# Nanobody substitutions against a LysR family regulator

The target is a gammaproteobacterial LysR family transcriptional regulator, possibly just one domain: MKTDLNDLYYFVKVVQHGGFASASREIDIPKSKLSRRILLLEERLGVRLINRNTRQFDVTELGREYYHQCQNMILGAEAAQQVIERNQAEPCGAV

The starting binder is a 113-residue nanobody, numbered sequentially: QVQLQESGGGLVQAGGSLRLSCAASGNISSNYPMGWYRQAPGKEREFVAAIFGNGGTSYADSVKGRFTISRDNAKNTVYLQMNSLKPEDTAVYYCASDFGKYWGQGTQVTVSS

Predicted structure:
Amino acid sequence: MKTDLNDLYYFVKVVQHGGFASASREIDIPKSKLSRRILLLEERLGVRLINRNTRQFDVTELGREYYHQCQNMILGAEAAQQVIERNQAEPCGAV
Amino acid sequence: QVQLQESGGGLVQAGGSLRLSCAASGNISSNYPMGWYRQAPGKEREFVAAIFGNGGTSYADSVKGRFTISRDNAKNTVYLQMNSLKPEDTAVYYCASDFGKYWGQGTQVTVSS
Repeated sequence: MKTDLNDLYYFVKVVQHGGFASASREIDIPKSKLSRRILLLEERLGVRLINRNTRQFDVTELGREYYHQCQNMILGAEAAQQVIERNQAEPCGAV
Repeated sequence: QVQLQESGGGLVQAGGSLRLSCAASGNISSNYPMGWYRQAPGKEREFVAAIFGNGGTSYADSVKGRFTISRDNAKNTVYLQMNSLKPEDTAVYYCASDFGKYWGQGTQVTVSS
């Protein structure tokens, strides 16, 4: 995997919350870091995911498709973690 | 699971207005992007508008300045105000959660000249 999966998580949150400032507050990651990591992601991919030519936050058509796939990947990672946590499930009742 | 139900479609003369509604039910969060897509006969489904968790909006170029998306989080409802309608806006309009994770069944909008 050539892409840092944390960058996909950052991208999902930025899109979900409609901007870098909103995402920064939600996930407690500095706005400047989110912006830099997503810019580097776009440069590595050779595409624009977020439209920076407007005053308002906007997502490109490819960015909307990429978001959808990134969210499925993140949900898959969470499901894998749930398998481990379920195997360590709390005992039933107070003993 | 999320269920989406559109309403407000119909027949309207060119230059007229319609307001579409999309009621969401199930495990829906105000943080998920909500939006509208449309599909005209013989064409691919295309993006129309979206509203993000922070209330920010995005529009396709073909509808900017004419359509306005809004959300009422208390009612879990998203609206599409469509003004200055053109025959080219004739399509089935679909409500979508999370850029197409969940879809409504669609509502027909027909704009006559």

The site includes the target's helical V15, Q16, H17 and S22, the loop residues G18 and Q56 through V59, and a helix bearing R64, Y67, H68 and Q71. All structures and binding outcomes here are model predictions, not measurements. Each mutant is built on and compared with the working design, the best so far.

## Y32L/N54S/S58G

Binder Y32 rests against target Q16, N54 hydrogen-bonds to target H17, G18 and S22, and S58 to target D58. Predicted binding is sharply reduced. The model cannot place this mutant reliably; lost CDR2 hydrogen bonds may contribute.

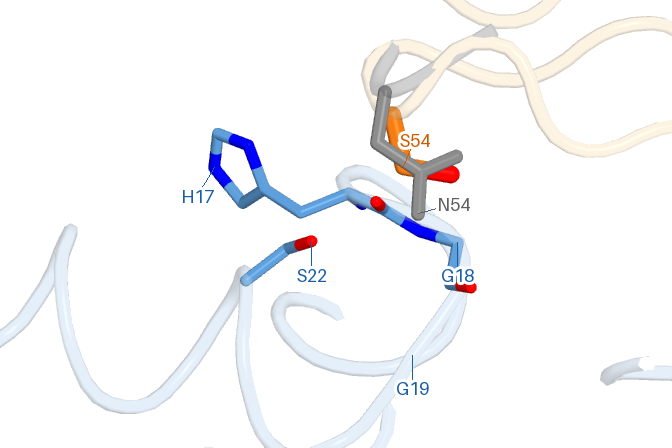
N54S near target H17, G18 and S22, with the old side chain gray, the new one orange and the target blue. Throughout, dashed lines are the polar contacts of just the one model drawn; a bond that most other predictions lack is treated as absent in the text.

## Y32L/D98T/F99Y

Y32L is now paired with CDR3 substitutions, where D98 hydrogen-bonds to target Y67 and Q71, and F99 lies against target V15, R64 and Y67. The mutant is far less likely to bind, by the model. No dependable pose emerges, and any of the three could be responsible.

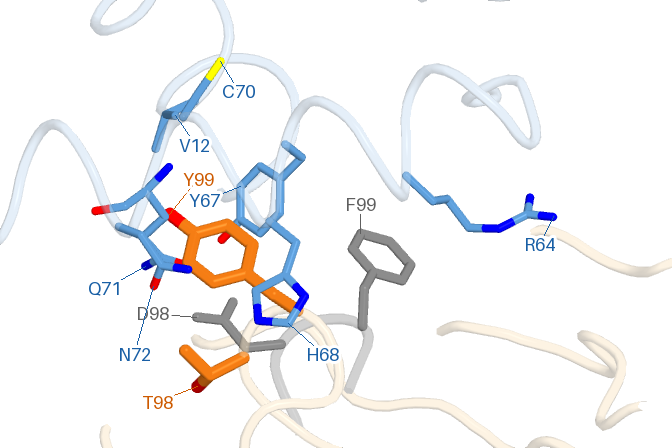
F99Y and D98T beside target R64, Y67 and Q71.

## Y32Q/F52Y

Binder Y32 touches target Q16, while F52 in CDR2 covers target V15, G18, F57 and V59. Predicted binding is improved, and this becomes the working design. Y52 keeps the same neighbors and Q32 makes no lasting contact, so the contacts do not explain the gain.

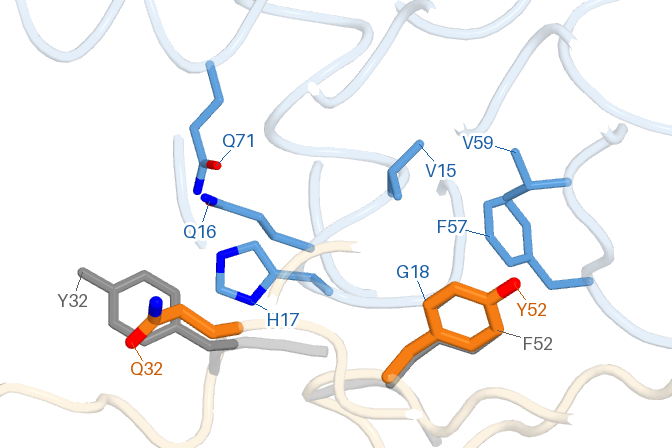
F52Y and Y32Q with target V15, Q16, G18, F57 and V59.

## P33Y/Y52K

In CDR1, P33 meets target Q16 and Y67; binder Y52 covers the patch around target F57. The mutant is far inferior by the score, with no trustworthy placement. Lysine probably suits that largely nonpolar patch poorly, though tyrosine at 33 may also crowd the interface.

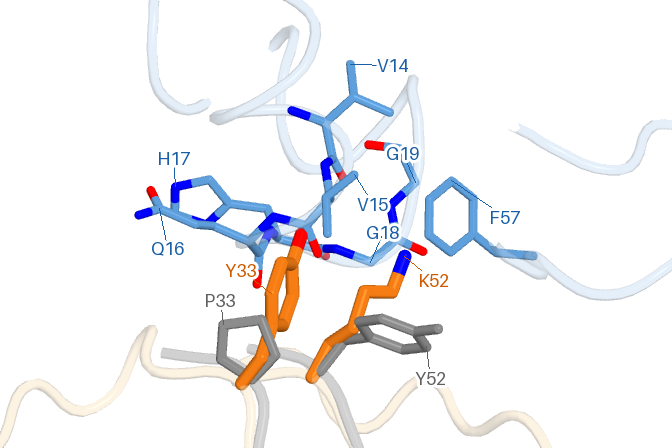
Y52K and P33Y near target V15, Q16 and F57.

## S58Y/D98Y/G100N

Binder S58 hydrogen-bonds to target D58, D98 to target Y67 and Q71, and G100 grazes target H68. Predicted binding is greatly reduced, and the pose is uncertain. Every substitution adds bulk, so crowding is plausible.

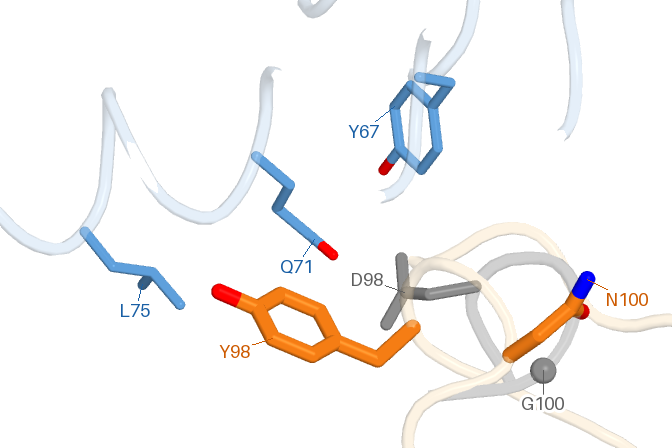
D98Y and G100N beside target Y67, Q71 and L75.

## G53N/S58N

Binder G53 shares a backbone hydrogen bond with target Q16, and S58 bonds to target D58. By the model, this mutant is less likely to bind. It finds no convincing position, perhaps partly because the CDR2 turn prefers glycine's flexibility.

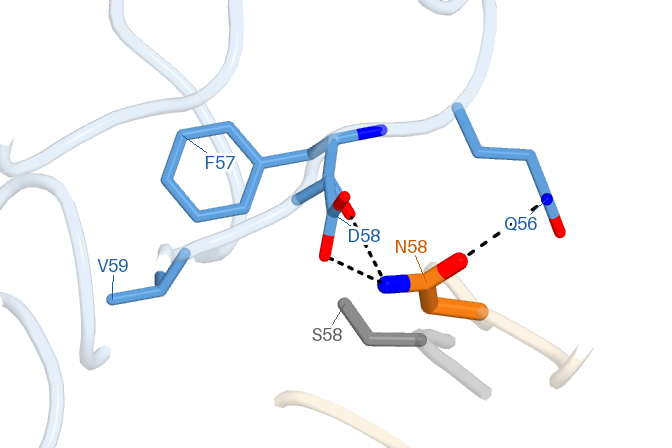
S58N beside target Q56, F57, D58 and V59.

## G53Q/K101Y

Binder G53 holds the backbone of target Q16, while K101 in CDR3 touches target H68 and L75. Predicted binding is reduced. Q53 keeps the backbone bond and leans on target Q16 and H17, and Y101 meets target E65 and H68.

The nanobody shifts, however. It gains contacts, including a hydrogen bond from Q32 to target Q71, but N31, F47 and Y52 lose target H17, R64 and V15, respectively. The larger side chains may impose a poorer overall fit.

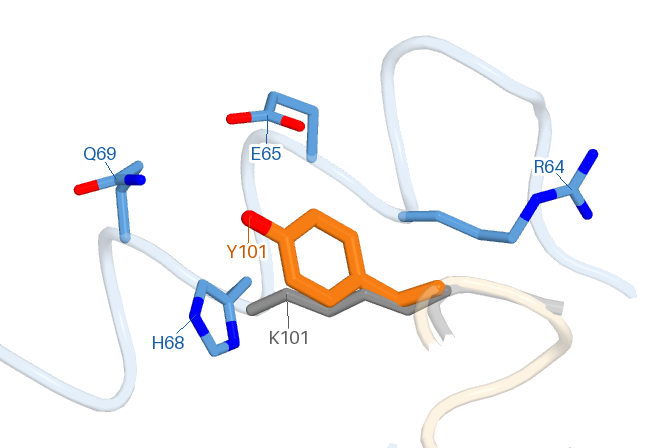
K101Y near target R64, E65 and H68.

## N31T

N31 in CDR1 sits against target H17. Predicted binding is essentially unchanged, and N31 stays. Threonine makes the same contact, suggesting that the amide is dispensable.

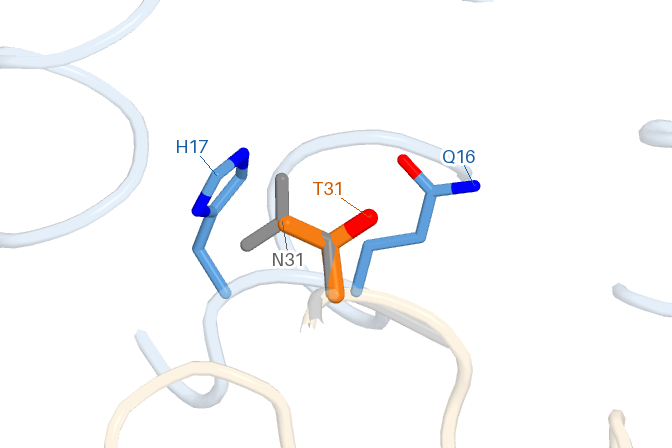
N31T beside target Q16 and H17.

## Y52F/K101P

Binder Y52 covers target V15, G18, F57 and V59, and K101 touches target H68 and L75. The model rates this mutant much less likely to bind and cannot settle its position. Phenylalanine served at 52 in the starting design, so proline distorting CDR3 is the likelier, though unproven, cause.

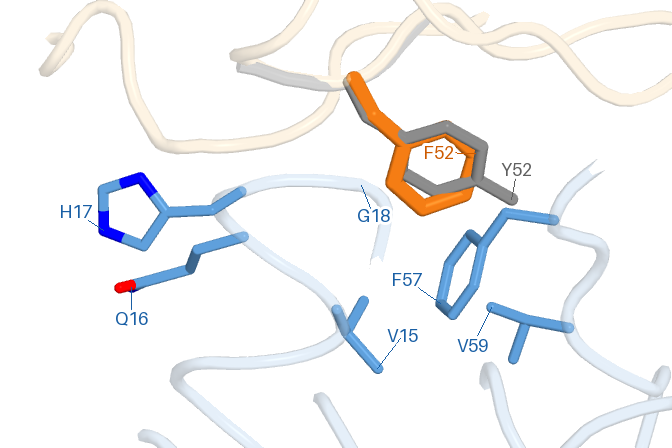
Y52F with target V15, G18, F57 and V59.

## P33I/N54S/S58K

Binder P33 touches target Q16 and Y67, N54 bonds to target S22 and the H17 and G18 backbone, and S58 bonds to target D58. The mutant is superior by the score and becomes the working design.

I33 adds target V15 to its neighbors, while S54 keeps hydrogen bonds only with target H17. K58 lies along target Q56 and forms a salt bridge with D58, despite the nearby positive charge of target R64. Binder Y52 trades target V15 and V59 for Q16 and H17. The salt bridge and isoleucine's nonpolar contact may outweigh the lost bonds. Evidently N54S, also in the first mutant, can be tolerated.

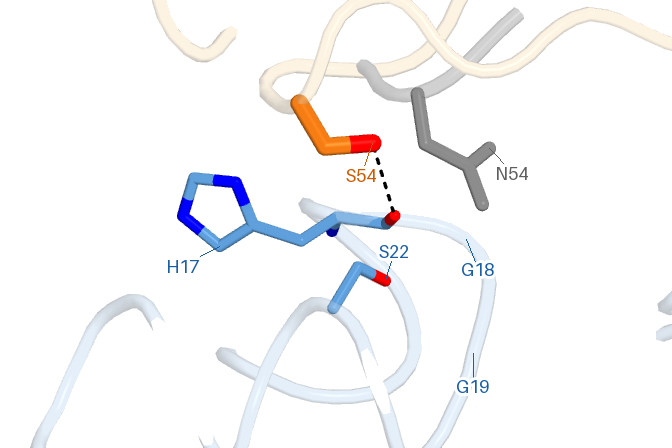
N54S beside target H17, G18 and S22.

## N31S/Y52Q/F99Y

Binder N31 now touches target Q16, Y52 covers target Q16 through G18 and F57, and F99 nestles among target V15, V59, R64 and Y67. Predicted binding is steeply reduced, with no reliable pose. Removing the ring at 52 or putting a hydroxyl into F99's mostly nonpolar surroundings could each explain it.

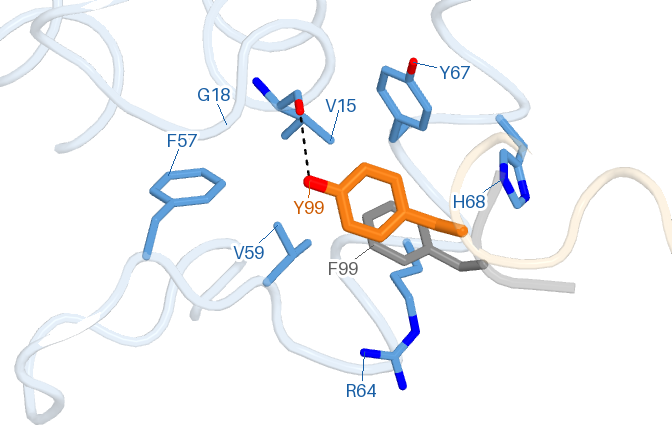
F99Y among target V15, V59, R64 and Y67.

## K58S

This reverts binder K58, which lies along target Q56 and pairs with target D58. The mutant is less likely to bind, by the model. Serine only brushes that loop, and binder N31, S54 and F99 each lose a contact. This lone substitution shows that lysine contributes, probably through its charge and reach.

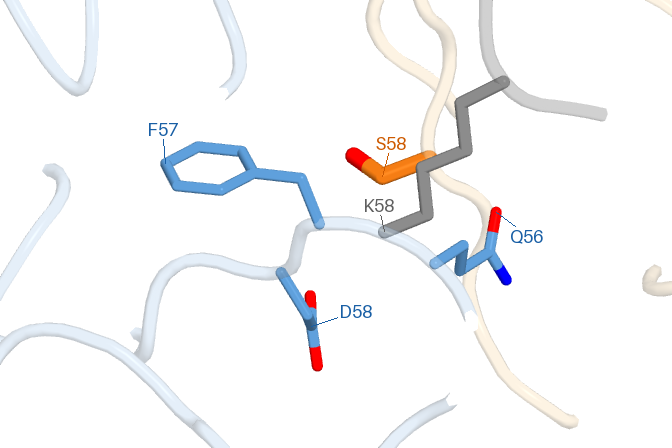
K58S beside target Q56, F57 and D58.

## G56N

G56 in CDR2 has no consistent contact with the target. Predicted binding is improved, and N56 joins the working design. Its amide hydrogen-bonds to target S22 and the backbone of H17 and G18, the partners that binder N54 once held. The likely benefit is restoring these bonds from another position while S54 keeps hold of target H17.

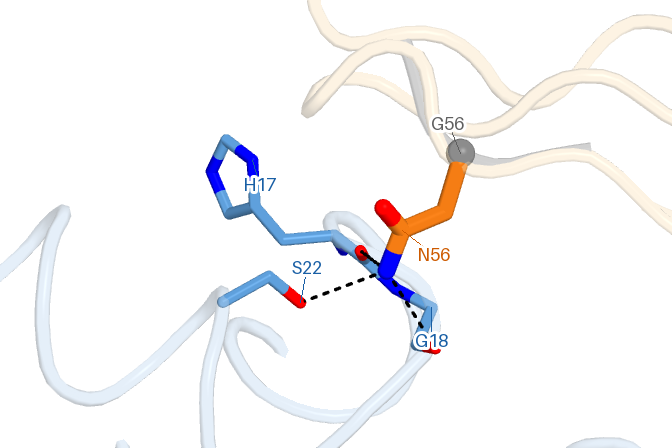
G56N with target H17, G18 and S22.

## I33F/N56G/K58S

Binder I33 touches target V15, Q16 and Y67, N56 bonds to target H17, G18 and S22, and K58 grips target Q56 through D58. The mutant is markedly inferior by the score and cannot be placed with confidence. It gives up two residues that each helped individually, so phenylalanine's own effect is unknown.

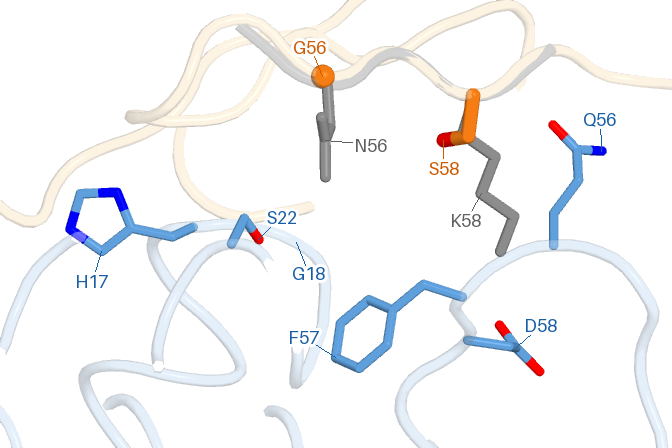
K58S and N56G near target H17, G18, S22 and D58.

## Y52D

Binder Y52 lies across target Q16, H17, G18 and F57. Predicted binding is drastically reduced, leaving no credible pose. A short, charged side chain presumably cannot cover this surface and is costly to bury.

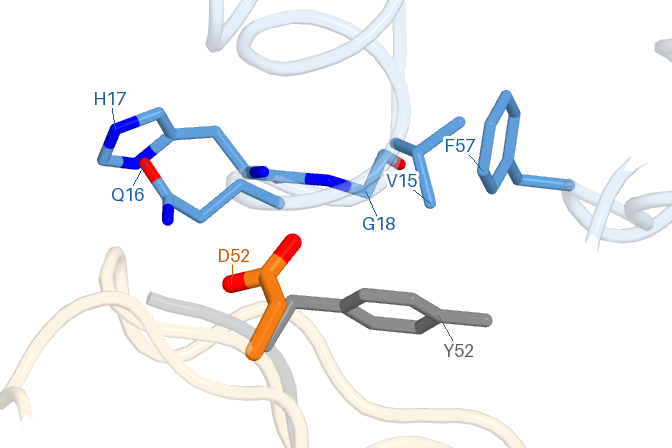
Y52D near target Q16, H17, G18 and F57.

## Y52L

The same tyrosine, spanning target Q16 through G18 and F57, becomes leucine. This mutant is far less likely to bind, by the model, and its placement is unresolved. Hydrophobicity alone seems insufficient: a flat ring probably fits best over target G18, which has no side chain.

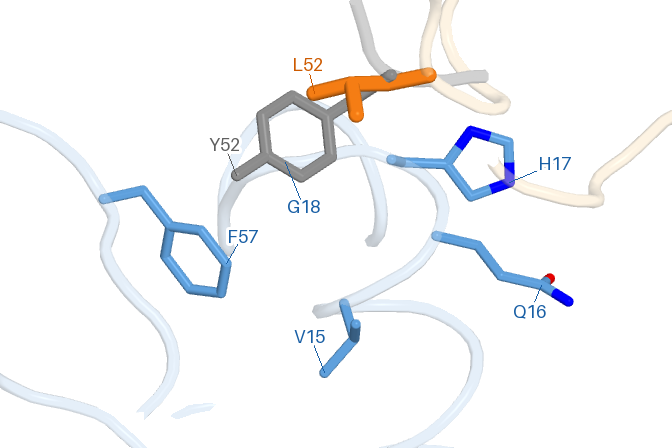
Y52L near target Q16, H17, G18 and F57.

## N31R

Binder N31 rests against target Q16. Predicted binding is about the same, so N31 is retained. Arginine touches target Q16 and H17, adds a backbone hydrogen bond to Q16 and forms a salt bridge with target E26. These bring no clear benefit, perhaps because position 31 is peripheral and exposed to water.

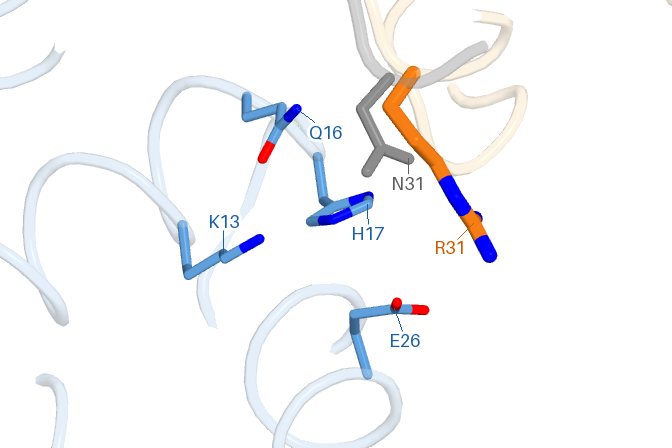
N31R with target Q16, H17 and E26.

## The resulting design

The best design carries Y32Q/P33I/F52Y/N54S/G56N/S58K: QVQLQESGGGLVQAGGSLRLSCAASGNISSNQIMGWYRQAPGKEREFVAAIYGSGNTKYADSVKGRFTISRDNAKNTVYLQMNSLKPEDTAVYYCASDFGKYWGQGTQVTVSS

Its predicted binding is greatly improved over the start, with moderate confidence in the modelled interface.

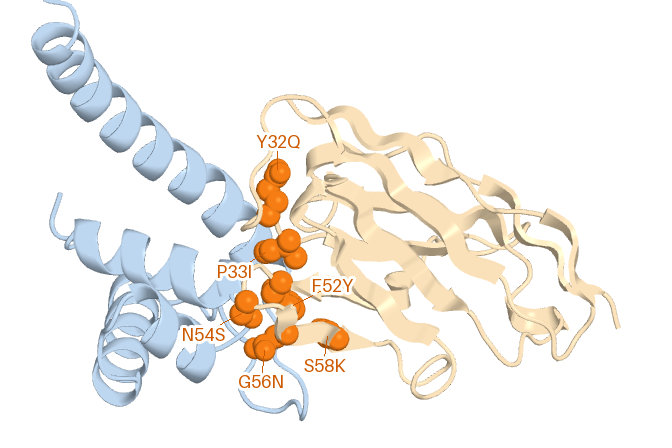
The final complex, with the target pale blue, the binder pale orange and side chains that differ from the start as orange spheres.

## What this target wants

The predictions favor an aromatic ring at binder position 52, over target G18 and F57. Nearby, they favor asparagine at 56 to hydrogen-bond with target H17, G18 and S22, and lysine at 58 to pair with target D58. These positions have the firmest support, from single substitutions.

Isoleucine at 33, against target V15 and Y67, and serine at 54, bonding to target H17, belong to a favorable combination but are not tested alone. Binder G53 holds the backbone of target Q16, F99 fills the space by target V15, V59 and Y67, and D98 and K101 meet target H68. Changes to these four occur only in unfavorable combinations, so keeping them is the cautious choice. Position 31 accepts threonine or arginine without clear gain.

The predictions argue against nonaromatic residues at 52 and serine at 58, and more tentatively against aromatics at 33, side chains at 53 and proline at 101.